User: The target is a putative gamma-glutamylcyclotransferase from a Rhodospirillales bacterium, possibly one domain of it: MGVTFFFYGTLTDPDVLASVVGRSVPAADRRRACLDGYRRVARDGASYPILVPDPAARVDGVLVSGLDARDRIRLQRFEGPDYWVDRLSVQGPGGRAVTACVFMPQPWVRGSAEPWDLATWRRRHKRRYIARLRAFGMCDPD
The starting binder is a 70-residue minibinder: MEFSEEQIEQLRERFRKFRRLSRREQKRFLQSPEGRILFRKMFQFMQSGGFRKNPEIARDYSVLKRFILQ

Structure prediction before any mutation:
Amino acid sequence: MGVTFFFYGTLTDPDVLASVVGRSVPAADRRRACLDGYRRVARDGASYPILVPDPAARVDGVLVSGLDARDRIRLQRFEGPDYWVDRLSVQGPGGRAVTACVFMPQPWVRGSAEPWDLATWRRRHKRRYIARLRAFGMCDPD
Amino acid sequence: MEFSEEQIEQLRERFRKFRRLSRREQKRFLQSPEGRILFRKMFQFMQSGGFRKNPEIARDYSVLKRFILQ
């Protein structure tokens, strides 16, 4: 039985997700969603984002379903010790509430003042980011 | 797979050497075969669960990952 994650950063990109989990995730398993109560900012010194609590804000992202135990191990390995997994209520398709796993930054992780945006990241950073994932073995089998 | 105490100390020493480099030298090192080896070993260490006993190495991994994925 698979688990559902809400992604808000680079893993919302299908190519990044496929590289990390080691398989193509079908479009039917990836659905647009949003998470209330947070804003998305660039992590200080990085091209990728974190969430920061903000009661007035919301974050657009993607619900990914059908992730098995191997997928979860690869995701946890990829995210590393700067993130922990929370379970949050996310607004899914049709506004329906879905409980999903979310990678949240640990207390020592700092955000910058800069809002993070996927389209900008794809233009400026995606190619190099994926090349480095591969070159440094972050896509390699277990 | 568990890392031996000797392997753990080798990771610590290699990271200390990396930390002494200038920022330009750090960038160059991580793009070299030697830098790739250091990161791959730390990545394997993270997979082994060694970070639970050695949180400083987990922090070092996080520094390297952030530098690589800037």
Where does it sit?

Model: Its third and fourth helices cover a site where the target's hydrophobic Y48, F136 and M138 lie among charged residues such as R77, D82, R132 and D140. All structures and outcomes here come from computation, not experiment.

User: True or false: relative to the start, F43K would favor binding.

Model: True, with a large predicted gain. In helix 3, the binder's F43 rests against target R77 and M138. Lysine leaves R77, keeps M138 and hydrogen-bonds to the D140 backbone, while binder L30 reaches target F136. A flexible polar side chain may suit this charged edge better than a ring. This candidate becomes the working design.

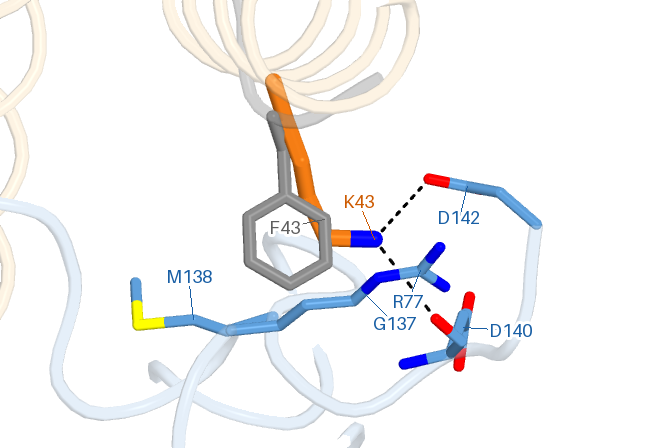
F43K beside target R77, M138 and D140, with the old side chain gray, the new one orange and target residues blue. Each close-up shows one of several predicted models, with close polar atoms joined by dashes; the text counts only contacts that most of the models share.

User: Would R66L bind less well than the working design?

Model: Yes, less well in the prediction. In helix 4, leucine removes a positive charge near target R43 and shifts toward A46 and Y48. However, contacts with target R43 and G45 disappear, as do hydrogen bonds from binder R40 and K43, which may outweigh the relief.

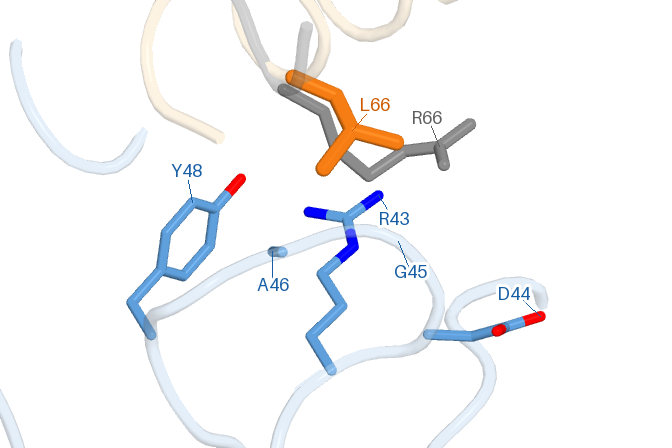
R66L beside target R43, G45, A46 and Y48.

User: What happens to affinity with L69W?

Model: Predicted affinity falls sharply. The binder's L69 nestles among target Y48, Y129, L133 and M138. With tryptophan the binder cannot be placed reliably; the ring is probably too large for that pocket.

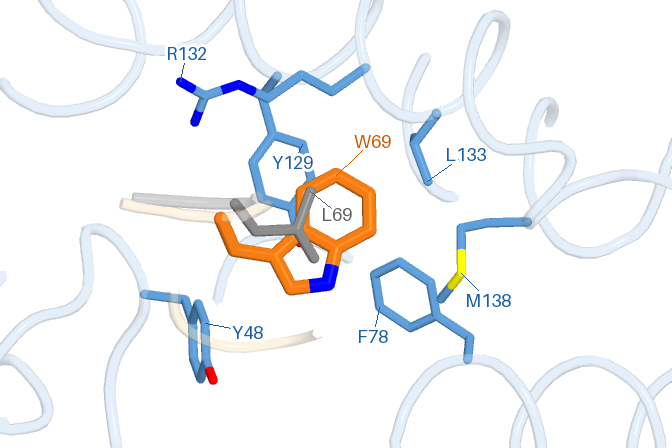
L69W among target Y48, Y129, L133 and M138.

User: Does R40W+K65T+I68V bind more tightly than the working design?

Model: No, it is predicted to bind far less tightly. Beforehand, binder R40 hydrogen-bonds to the target backbone at A135, K65 does so at F78 and E79, and I68 lies against target R132, F136 and M138. The new arrangement is uncertain, and no single substitution can be blamed.

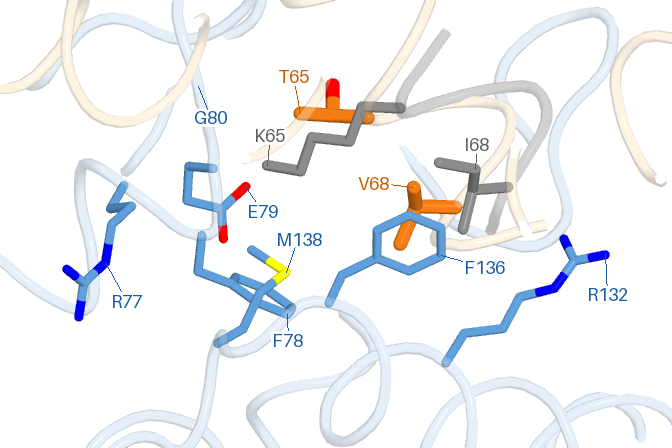
I68V and K65T near target F78, E79, R132 and F136.

User: True or false: R36M+I68M would favor binding.

Model: False; it is expected to disfavor binding strongly. Both original residues touch target F136. Flexible methionines may fit around that ring poorly, but there is no dependable structure to check.

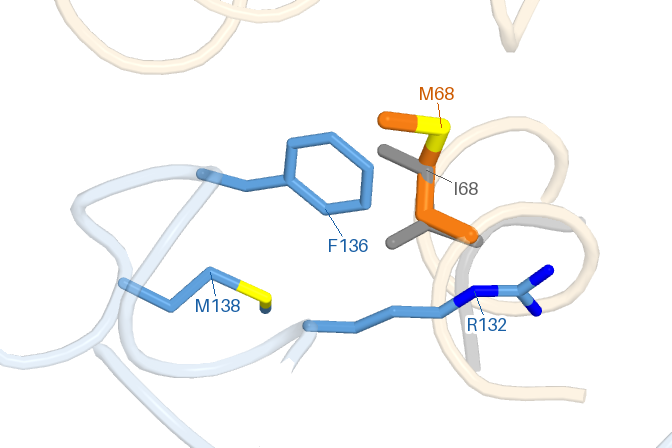
I68M beside target R132, F136 and M138.

User: Would G35S+K43E+M46D bind less well?

Model: No, about as well in the model, so the working design stays. In helix 3, S35 gains contact with target F136, while E43 lets go of target M138 and D140, and D46 of P81. These changes may offset one another, or the earlier gain at binder position 43 may owe more to removing phenylalanine than to adding lysine.

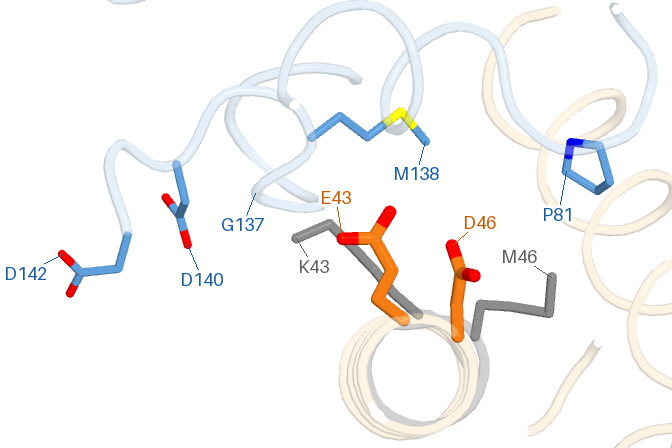
K43E and M46D near target P81, M138 and D140.

User: What happens to affinity with L30Y+S62T+R66S?

Model: Computed affinity drops steeply. Y30 adds a hydrogen bond to target R132 and T62 keeps the one to D82, but the short S66 only grazes the target loop around G45. Binder R40 and K43 also lose their bonds to the target backbone. Together, the losses seem to dominate.

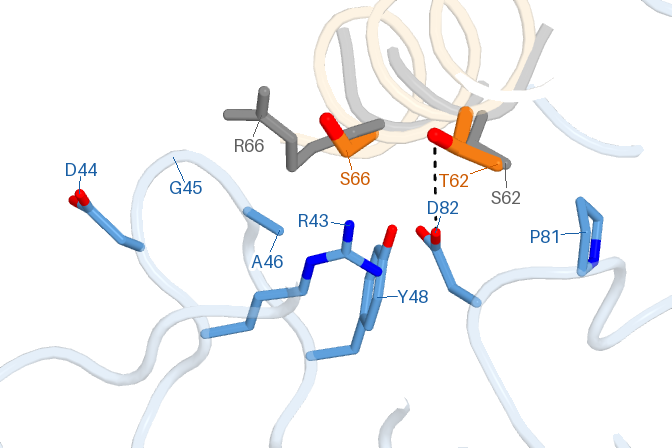
R66S and S62T near target R43, G45, A46 and D82.

User: Does Q47D+Q70A bind more tightly?

Model: Yes, more tightly by prediction. In helix 3, Q47 simply leans on target R77 and D142, whereas D47 forms a salt bridge with R77 and hydrogen-bonds to it through the binder backbone. Terminal position 70 keeps its backbone bond to target R128. The charge pairing is the likelier cause, though it is not isolated. Both substitutions join the working design.

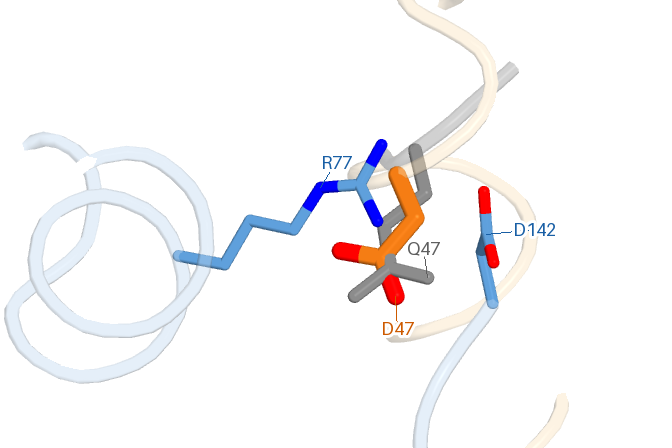
Q47D beside target R77 and D142.

User: True or false: L30M+S62W would favor binding.

Model: False; modelled binding is far weaker. M30 touches target F136 as leucine does. In helix 4, W62 trades serine's hydrogen bond to target D82 for contact with R77, G80 and P81. Binder K43, M46 and D47 lose interactions, suggesting that the bulky ring disturbs its neighbors.

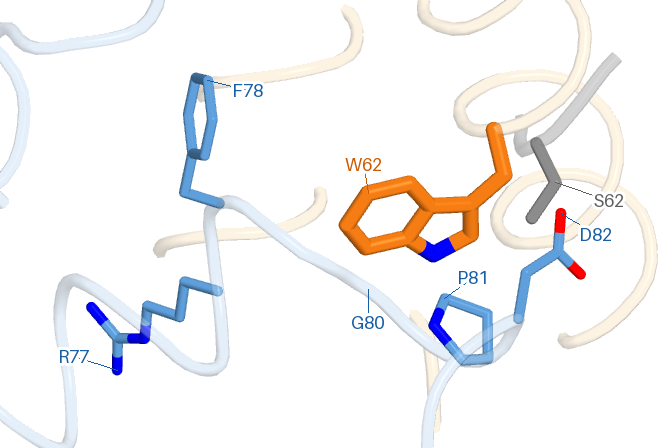
S62W near target R77, G80, P81 and D82.

User: Would K65P bind less well?

Model: Yes, far less well in the prediction, which finds no reliable placement. Proline cannot reproduce lysine's hydrogen bonds to the backbone of target F78 and E79, and it probably distorts helix 4 too.

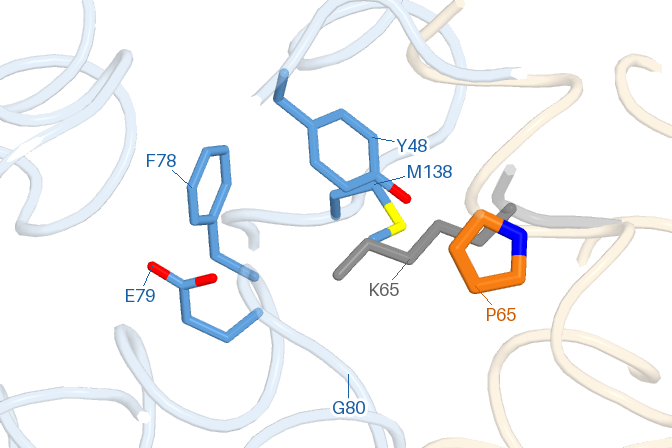
K65P near target F78, E79 and M138.

User: What happens to affinity with R36E+K65I?

Model: It is expected to fall a long way. I65 still touches target M138 but cannot bond to F78 and E79, and E36 slips off target F136. Either loss could matter, since the substitutions come together.

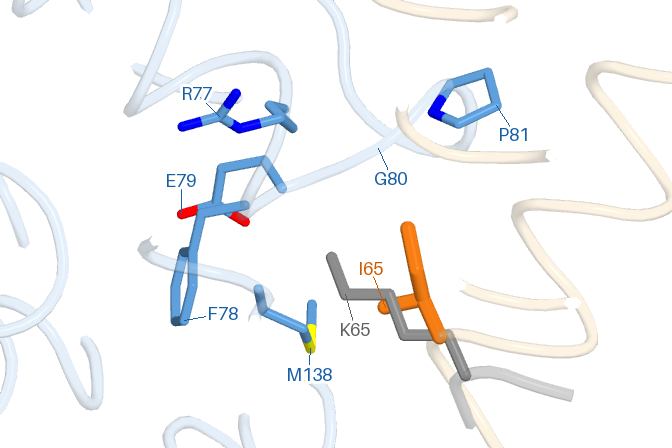
K65I near target F78, E79 and M138.

User: Does Q31S bind more tightly?

Model: No, about as tightly in the model. Neither glutamine nor serine at this helix 2 position engages the target consistently, so the working design keeps Q31.

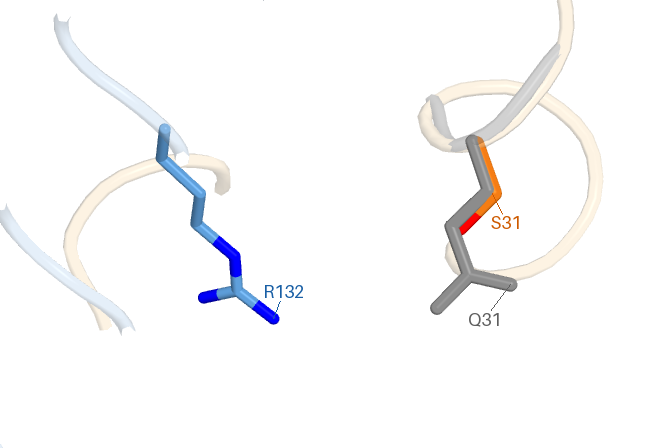
Q31S shown with target R132.

User: True or false: S62E would favor binding.

Model: False; it is predicted to disfavor binding. Glutamate touches target P81 and D82, but replaces serine's hydrogen bond to D82 with a nearby negative charge, a plausible source of repulsion.

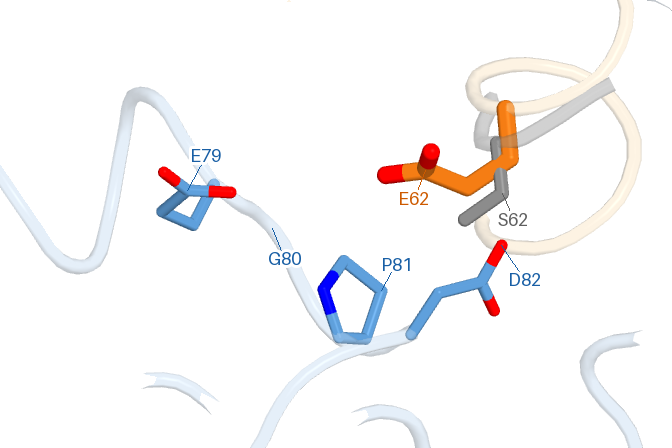
S62E beside target P81 and D82.

User: Would L30M+D47I+S62E bind less well?

Model: No, computed binding is about the same, and the working design stands. M30 stays on target F136, while I47 touches R77 without a salt bridge. E62 remains near the charge of target D82, but now bonds to its backbone and pairs with target R43. That may compensate, so a substitution's effect appears to depend on its company.

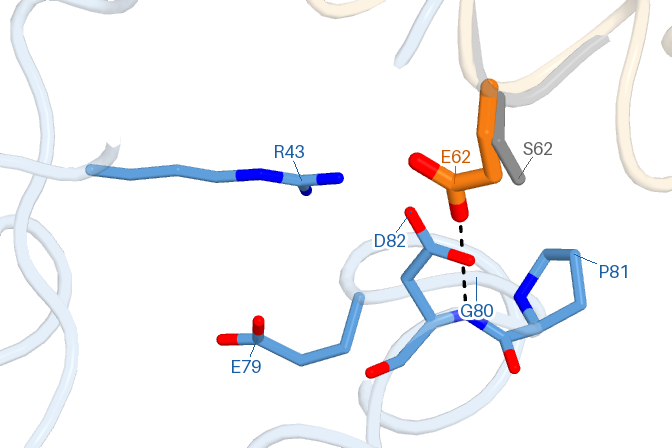
S62E near target R43, P81 and D82.

User: What happens to affinity with R36E+R59Y+I68W?

Model: Predicted affinity falls greatly, leaving no trustworthy complex. Binder R59 has no lasting target contact, but R36 and I68 both lie against target F136. Crowding by tryptophan or loss of the R36 contact could be responsible.

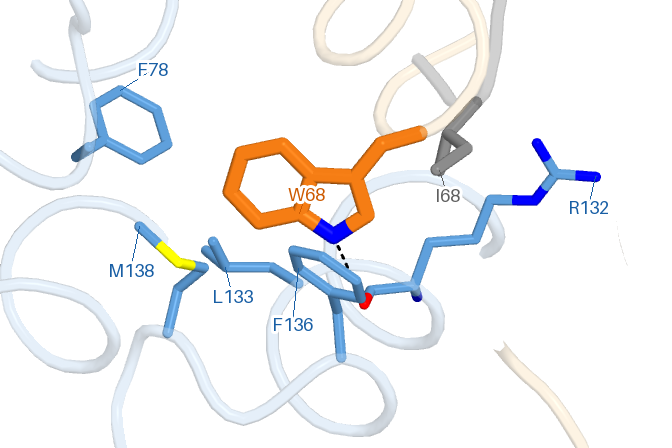
I68W among target R132, L133, F136 and M138.

User: Does Q31D+A58G+F67D bind more tightly?

Model: Yes, it is predicted to bind more tightly. D31 forms a salt bridge with target R132 that glutamine lacks, although binder L30 leaves target F136. Binder positions 58 and 67 only brush the target before and after. The new charge pair is a plausible cause, but the substitutions are not separated. All three enter the working design.

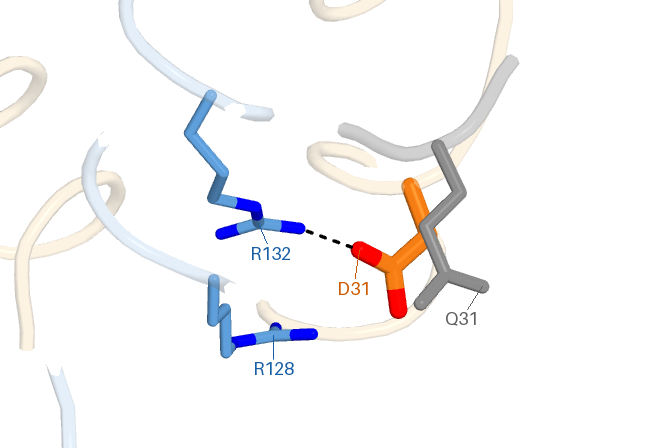
Q31D near target R128 and R132.

User: Which design is best overall?

Model: The one carrying Q31D+F43K+Q47D+A58G+F67D+Q70A, which has a confidently modelled interface and is predicted to bind far better than the start: MEFSEEQIEQLRERFRKFRRLSRREQKRFLDSPEGRILFRKMKQFMDSGGFRKNPEIGRDYSVLKRDILA

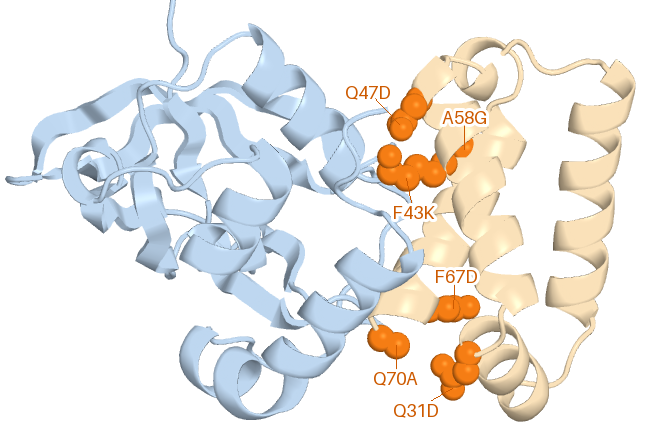
The final complex, with the target pale blue, the binder pale orange and side chains that differ from the start as orange spheres.

User: What does this target want from a binder?

Model: The predictions favor a closely fitted hydrophobic center: binder L69 in the pocket of target Y48, Y129, L133 and M138, with binder I68, F39 and R36 around target F136. Beside it, they favor long hydrogen-bond donors, binder R40 and K65, reaching the target backbone, and keeping binder R66 along the loop at target G45.

At the rim, they favor a flexible polar residue at binder position 43, a small hydroxyl at 62 facing target D82, and probably aspartates at 31 and 47 opposite target R132 and R77. They disfavor tryptophan at 69, proline at 65, leucine at 66 and an uncompensated negative charge at 62. Other replacements at 36, 65 and 68, and tryptophan at 62, also look risky, though that evidence comes only from combined substitutions.